The target is endoribonuclease YbeY from Rhizobiales bacterium UBA3134, a member of a family of bacterial enzymes involved in ribosomal RNA maturation. Its binding site combines an exposed strand edge with neighbouring helices and loops. The binder is a 77-residue miniprotein.

Target sequence: MKPRPRRRPAGLQVEIMIDASGWGGLDDIEGLVEGAARAALHACGRPDTGEISVLLTDDQRLRALNLRYRNKDASTNVLSFAAATLPAAQTASQGVCGDIALAFGTIASEAAGEDKAIADHLRHLVIHGTLHLAGYDHENAADADAMEAIEITALASLGIANPYLVSHSESEA

Starting binder: MSLRNADGEEGGPPEFLTEPLTYVSTPSDDVAEYRDADGDLWRFERDPVSPNRTTVTITINGDPDLTYTFDVYAPRR

Computed backbone of the complex, before any changes:
Amino acid sequence: MKPRPRRRPAGLQVEIMIDASGWGGLDDIEGLVEGAARAALHACGRPDTGEISVLLTDDQRLRALNLRYRNKDASTNVLSFAAATLPAAQTASQGVCGDIALAFGTIASEAAGEDKAIADHLRHLVIHGTLHLAGYDHENAADADAMEAIEITALASLGIANPYLVSHSESEA
Amino acid sequence: MSLRNADGEEGGPPEFLTEPLTYVSTPSDDVAEYRDADGDLWRFERDPVSPNRTTVTITINGDPDLTYTFDVYAPRR
Repeated sequence: MKPRPRRRPAGLQVEIMIDASGWGGLDDIEGLVEGAARAALHACGRPDTGEISVLLTDDQRLRALNLRYRNKDASTNVLSFAAATLPAAQTASQGVCGDIALAFGTIASEAAGEDKAIADHLRHLVIHGTLHLAGYDHENAADADAMEAIEITALASLGIANPYLVSHSESEA
Repeated sequence: MSLRNADGEEGGPPEFLTEPLTYVSTPSDDVAEYRDADGDLWRFERDPVSPNRTTVTITINGDPDLTYTFDVYAPRR
């Protein structure tokens, strides 16, 4: 069924679908995902309203989605499907609407390679995807810096260390 | 939003995101068009200013007033 505008509920609705078994190793995955999405909205000053659907899936599914929507036959960790969103500066008072899809295998592999908990990496990627739904982008250095600053703020509110300092300083190889 | 655990019954991916599409045309280097099983037109457009973003527009029943549009974003790298 094609996406349809839904009636707007009173607050933010985060619907989570899980279709890969690897996610079963994370405690309270629904709380992790919803908390990350809300943290992103609070960090960028958006109202806690709108509708976000999150698909927790596998690498095969994300590879298929990446090929279909971006013509790239490669796995990726996250894809975001933003309902026709204007730049964040033009939509700051509006609720968010869209979908986020996440690949367990890629996310687990990245977390291991960066020596971080899968739950922390997952929450960072949910924050990242939620900011795309809010109209943020990273196509140039200034936009990337602005988006990263909000990500750092959101992660700090969840007790997660700034991933850009640790990962960046360890990446000179 | 139609991203759901396949209605909780089979646990498969959301049908919308993986619906079979049949190629129609390539109107330009940055635009490709497909039809789904219902005959609705899907227009995939790469933004030349934002090459990591794809805009998808679905036109329902050939009616230009019945469209759904969304942007697809890749990760940072």

At the outset, binder residues 69 to 73 pair through their backbone with target Ser80, Ala82 and Ala84, while several hydrophobic side chains gather around target Tyr69 and Phe81. All structures here are computed, and every binding outcome is predicted from them, not measured. Each variant mutates the template, meaning the best binder so far.

## Variant 1: position 15

If Glu15→Pro is made, binding is predicted to improve. The glutamate, in a binder loop, only grazes target Met1. The proline packs against target Phe81 and Asp99, and its backbone hydrogen-bonds to target Tyr69 as the pose shifts. A rigid, uncharged ring plausibly suits this spot between an aromatic and an acid. This variant becomes the template.

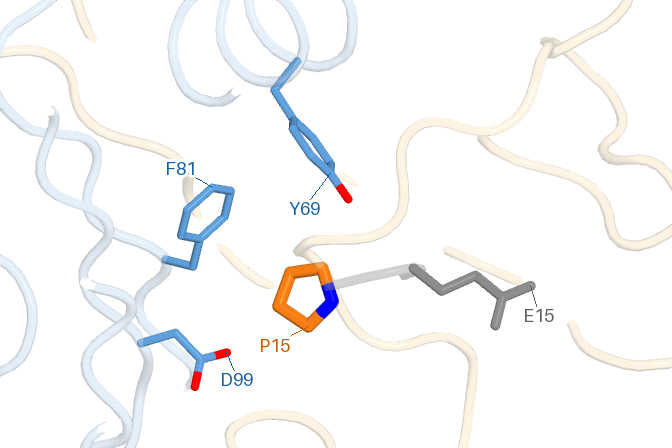
Glu15→Pro near target Tyr69, Phe81 and Asp99, with the old binder laid onto the new pose, the old side chain gray, the new one orange and target residues blue. Only one of the repeated predictions is pictured each time, with dashes for its possible hydrogen bonds; the discussion ignores those that don't recur across predictions.

## Variant 2: positions 4 and 19

With Arg4→Gln + Glu19→Ser, modelled binding holds steady. Binder loop position 4 gives up its salt bridge to target Glu51, so that bridge appears dispensable. Position 19 keeps its hydrogen bond to target Arg68, which uses the backbone and needs no glutamate. The template stays.

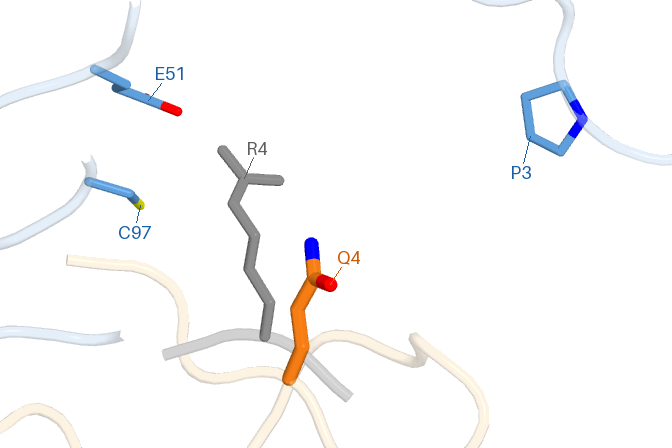
Arg4→Gln with target Pro3, Glu51 and Cys97.

## Variant 3: positions 2 and 17

Ser2→Asn + Leu17→Trp is predicted to bind far more loosely than the template. Both are loop positions with only glancing contacts, Ser2 with target Asp99 and Leu17 with target Arg68 and Tyr69. The variant has no reliable pose. Tryptophan may be too bulky here, but the two mutations cannot be separated.

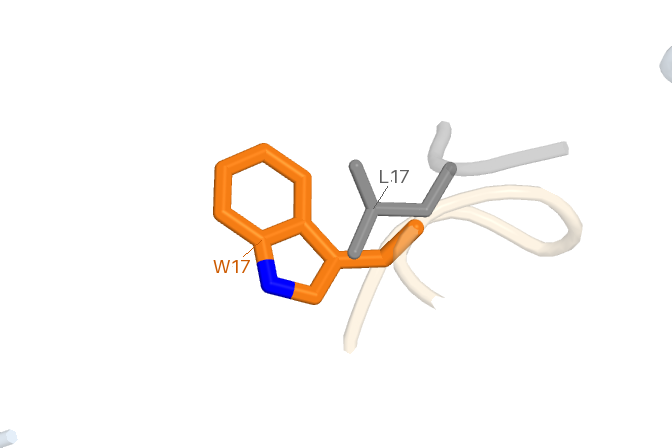
Leu17→Trp laid onto the template's pose, with no target residue near enough to draw.

## Variant 4: positions 42 and 71

If Trp42→Thr + Asp71→Asn is made, binding is likely to be much poorer. In the template, Trp42 on the binder's third strand packs against target Tyr69. Asp71, on the fifth, pairs with the backbone of target Ala82 and touches Thr85. The variant cannot be placed with confidence. Losing a large aromatic could weaken both the interface and the binder's fold, though the asparagine may also contribute.

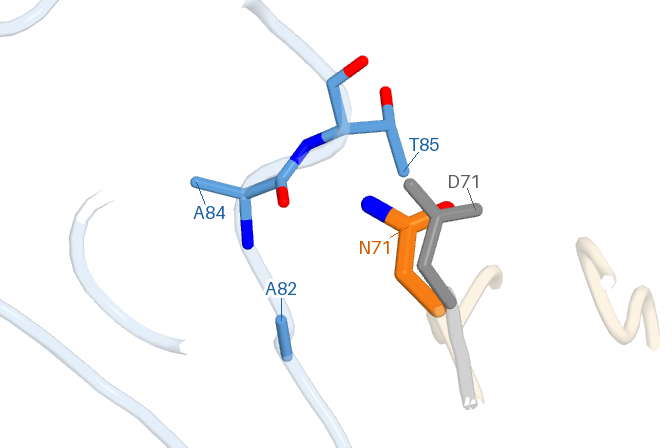
Asp71→Asn laid onto the template's pose, with target Ala82, Ala84 and Thr85.

## Variant 5: positions 2 and 71

With Ser2→Lys + Asp71→Asn, modelled binding drops sharply. The binder takes a different pose, in which Lys2 merely brushes target Lys2 and position 71 loses its pairing with target Ala82. Asn71 now features in two large losses, which makes it suspect, although it is never tested alone.

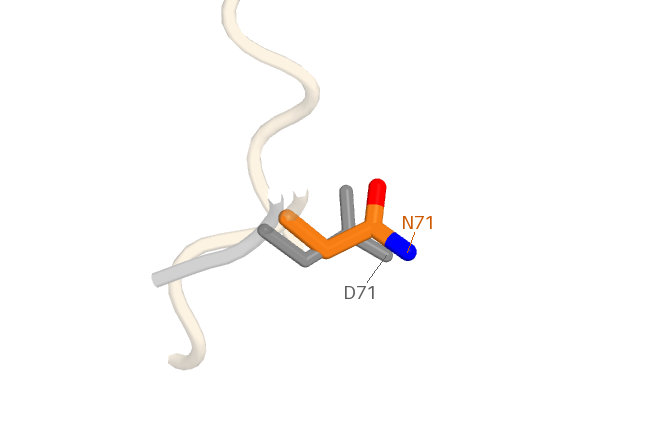
Asp71→Asn with the old binder laid onto the new pose and no target residue near enough to draw.

## Variant 6: position 10

Glu10→Gln is probably indistinguishable from the template in predicted binding. The binder's loop glutamate lies near target Glu51, a like charge, while the glutamine makes no lasting contact. Removing this apparent repulsion gains nothing evident, and the template stays.

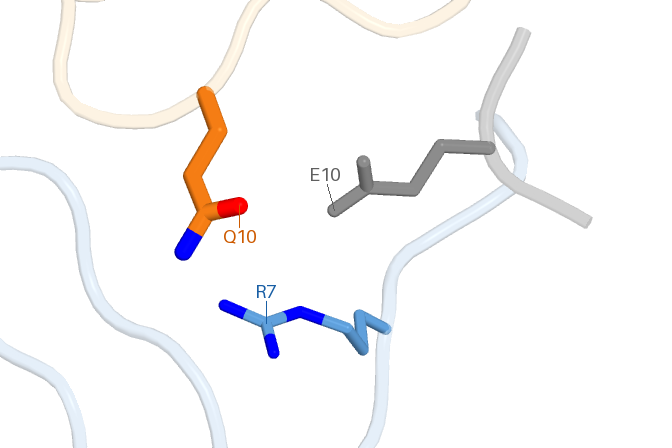
Glu10→Gln with target Arg7, the old binder laid onto the new pose.

## Variant 7: position 74

If Ala74→Glu is made, binding is expected to be poorer. The alanine, just past the binder's fifth strand, rests against target Arg70. The glutamate keeps that contact and adds a salt bridge to Arg70 and a hydrogen bond to target Thr76. These gains do not explain the decline. Fitting a larger, charged group here may cost more than the new bonds return.

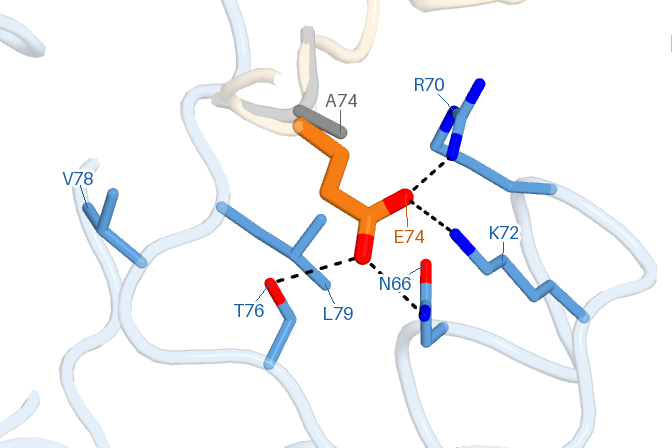
Ala74→Glu with target Asn66, Arg70, Lys72, Thr76, Val78 and Leu79.

## Variant 8: positions 15 and 74

With Pro15→Ile + Ala74→Asp, modelled binding falls steeply. The pose shifts, Ile15 loses the proline's contacts with target Tyr69, Phe81 and Asp99, and Asp74 only skims target Tyr69 and Arg70. Either mutation could be responsible, since one removes a helpful proline and the other again puts an acid at 74.

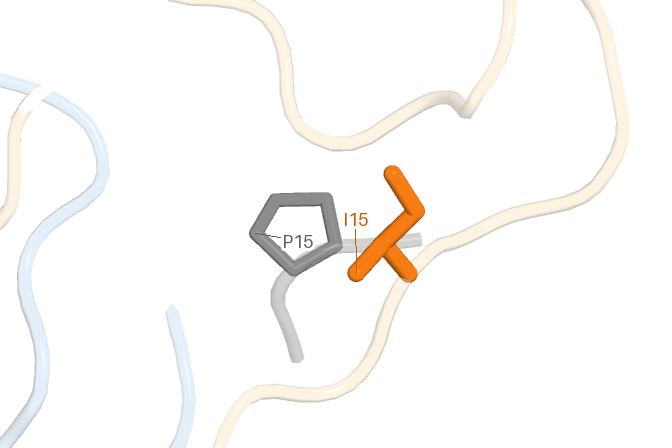
Pro15→Ile with the old binder laid onto the new pose and no target residue near enough to draw.

## Variant 9: positions 10 and 71

Glu10→Arg + Asp71→Glu is predicted to bind about as well as the template. Arg10 turns the like-charge pairing with target Glu51 into a salt bridge. Glu71 lets go of target Thr85 but keeps the backbone bond to Ala82. As in variants 2 and 6, charge near target Glu51 seems to matter little, and neither mutation is kept.

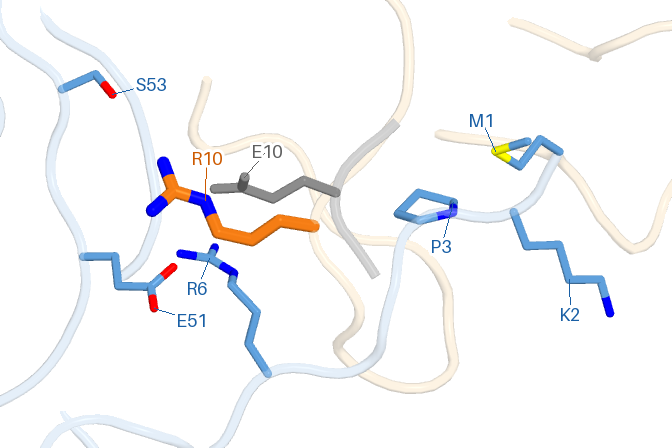
Glu10→Arg with target Met1, Lys2, Pro3, Arg6, Glu51 and Ser53.

## Variant 10: position 51

If Pro51→Lys is made, binding is likely to be comparable. The loop proline hardly reaches target Glu139, whereas the lysine hydrogen-bonds to it through the backbone. Nearby, binder Arg53 loses its salt bridge to target Asp137, so the changes may cancel. The template stays.

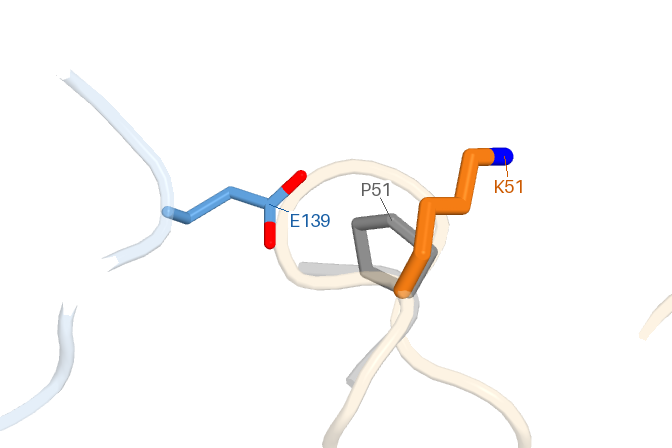
Pro51→Lys with target Glu139.

## Variant 11: positions 18 and 71

With Thr18→Glu + Asp71→Glu, binding is essentially level in the model. Binder loop position 18 trades packing on the target's helical Ala64 and Leu65 for a salt bridge to its Arg61, apparently an even exchange. Glu71 again preserves the pairing with target Ala82. The template is unchanged.

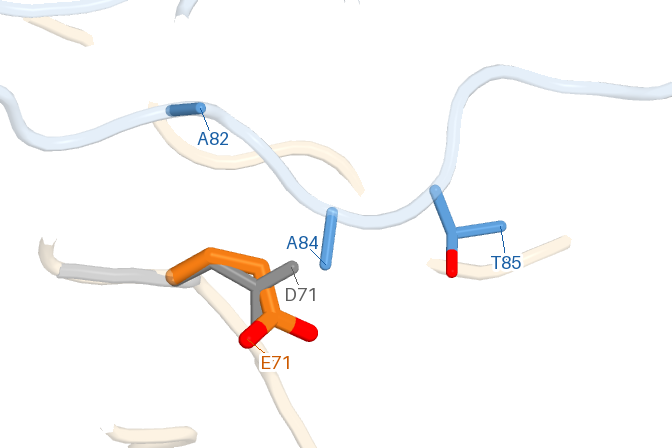
Asp71→Glu with target Ala82, Ala84 and Thr85.

## Variant 12: position 77

Arg77→Trp is predicted to be far looser than the template. The binder's terminal arginine forms a salt bridge with target Glu110, and with tryptophan no dependable pose emerges. That bridge also disappears in several neutral variants, so its loss is an insufficient explanation. A bulky aromatic may simply fit this polar spot badly.

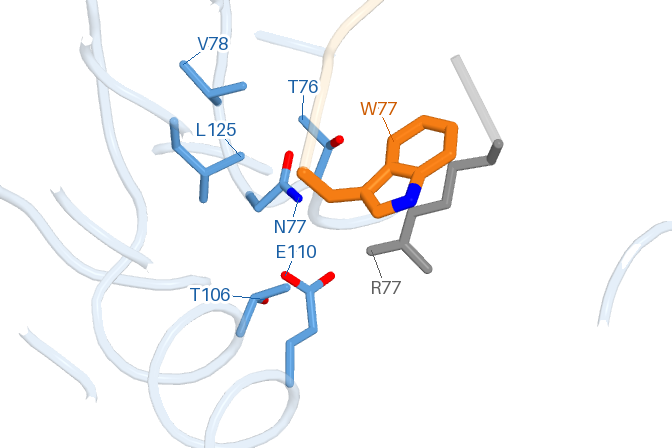
Arg77→Trp laid onto the template's pose, with target Thr76, Asn77, Val78, Thr106, Glu110 and Leu125.

## Variant 13: positions 10 and 74

If Glu10→Arg + Ala74→Arg is made, binding is expected to be much poorer. The template has Glu10 near target Glu51 and Ala74 against target Arg70, but the variant yields no trustworthy pose. Because Arg10 is tolerated in variant 9, suspicion falls on Arg74. All three replacements at 74 are larger and charged, and all accompany losses, whichever their sign.

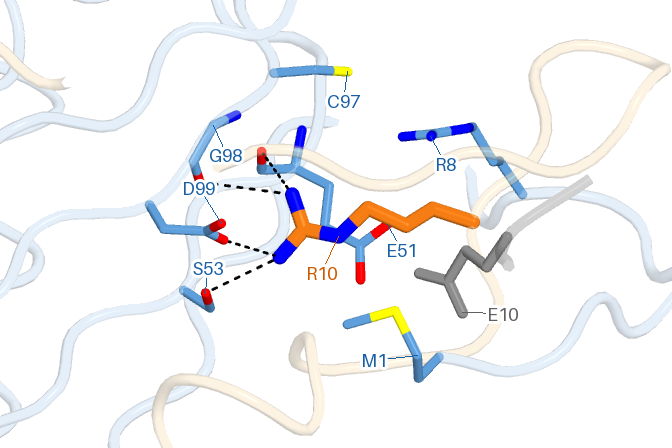
Glu10→Arg with target Met1, Arg8, Glu51, Ser53, Cys97, Gly98 and Asp99.

## Variant 14: positions 1 and 72

With Met1→Phe + Val72→Met, predicted binding drops heavily. In the template, the backbone of Met1 hydrogen-bonds to target Ser53, and Val72 on the fifth strand packs against target Tyr69, Arg70 and Phe81. The variant's placement is uncertain. A longer side chain at 72 may crowd the strand pairing, but an effect of Phe1 cannot be excluded.

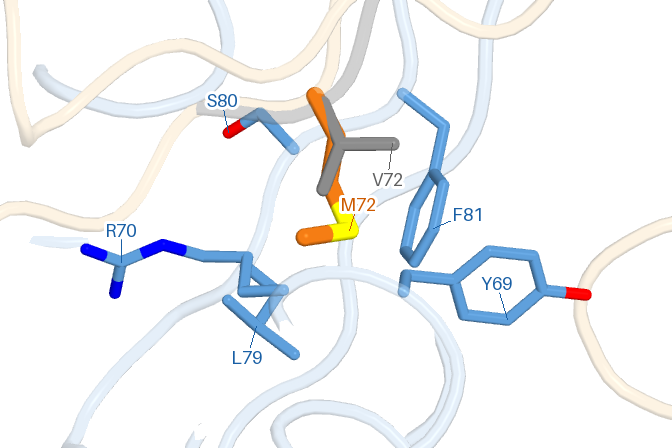
Val72→Met with target Tyr69, Arg70, Leu79, Ser80 and Phe81.

## Variant 15: positions 71 and 73

Asp71→Arg + Tyr73→Glu probably matches the template in modelled binding. Both strand residues keep their backbone bonds, to target Ala82 and Ser80 respectively. Glu73 still touches target His132 but loses the tyrosine's packing on Ala82 and Asp137. Backbone pairing seems to count for more than these two side chains. The template stays.

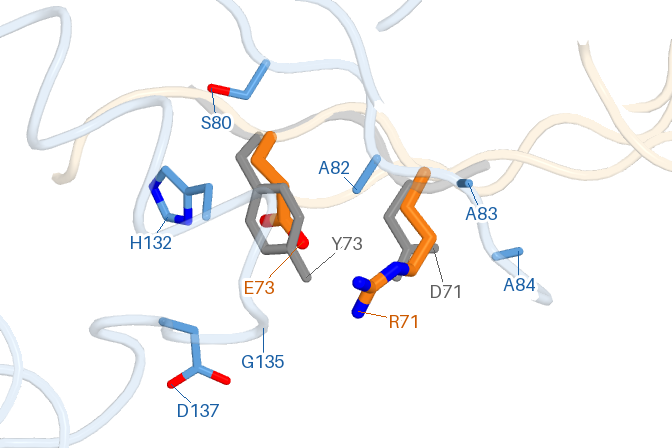
Tyr73→Glu and Asp71→Arg with target Ser80, Ala82, Ala83, Ala84, His132, Gly135 and Asp137.

## Variant 16: positions 71 and 76

If Asp71→Glu + Arg76→Pro is made, binding is predicted to be better. The pose shifts, and position 76 in the binder's tail moves from target His138 to the helical Leu125 and His128, where a compact nonpolar ring can pack. Glu71 retains its bond to target Ala82. Since Glu71 appears in two neutral variants, proline is the likelier contributor, though it is not isolated. Both mutations enter the template.

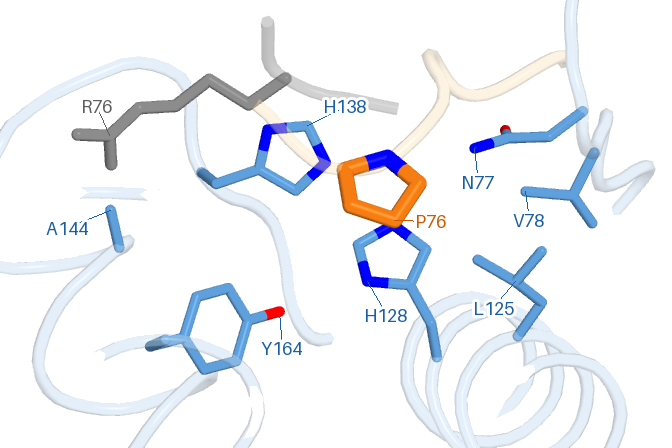
Arg76→Pro with target Asn77, Val78, Leu125, His128, His138, Ala144 and Tyr164.

## Variant 17: positions 13 and 72

With Pro13→Asn + Val72→Ala, modelled binding rises. The template's loop Pro13 has no persistent contact, while the asparagine's polar amide can reach the target, hydrogen-bonding to Ser53 and Asp99. Ala72 still packs on target Tyr69 and Phe81 but releases Arg70, and binder Phe16 gains contacts with target Ser53 and Arg61. The new bonds, a roomier fit at 72, or both may explain the gain. Both mutations are kept.

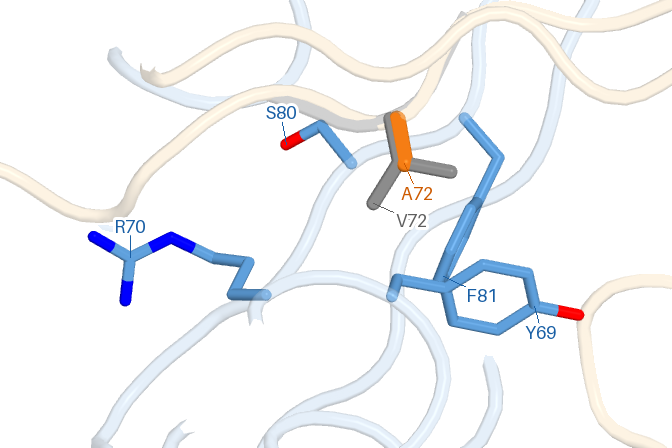
Val72→Ala with target Tyr69, Arg70, Ser80 and Phe81.

## The resulting design

Variant 17 is the best overall, carrying Pro13→Asn + Glu15→Pro + Asp71→Glu + Val72→Ala + Arg76→Pro. Its interface is confidently modelled, and it is predicted to bind far better than the starting binder.

Final binder: MSLRNADGEEGGNPPFLTEPLTYVSTPSDDVAEYRDADGDLWRFERDPVSPNRTTVTITINGDPDLTYTFEAYAPPR

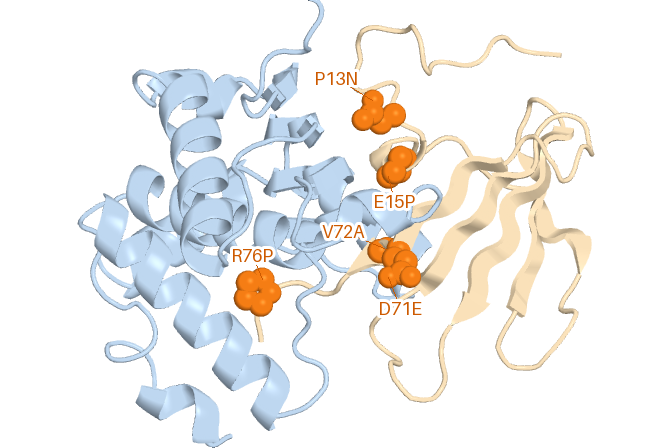
The whole final complex, with the target pale blue, the binder pale orange and side chains that differ from the start as orange spheres.

## What this target wants

The predictions favor a binder strand, residues 69 to 73, paired with the backbone of target Ser80, Ala82 and Ala84. Position 71 accepts Asp, Glu or Arg, and position 73 accepts Tyr or Glu. Beside this strand, binder Pro15, Phe44, Val56, Phe70 and a small residue at 72 provide nonpolar cover for target Tyr69 and Phe81. Binder Phe16 lies across the target's sheet around Leu55 and Ile100, with the polar Asn13 bonding to target Ser53 and Asp99.

In the binder's tail, the models prefer alanine at 74, proline at 76 against target Leu125 and His128, and arginine at 77, which ends up bridging to target Asp145 and Glu148.

They disfavor larger, charged residues at binder position 74 and tryptophan at 77. Trp17, Thr42, Asn71, Met72 and Ile15 also warrant caution in the binder, as do replacements at 1 and 2, although each is seen only in a double mutant. Added salt bridges bring no predicted gain in these variants, whereas every improvement comes with compact side chains that fit around an intact strand pairing.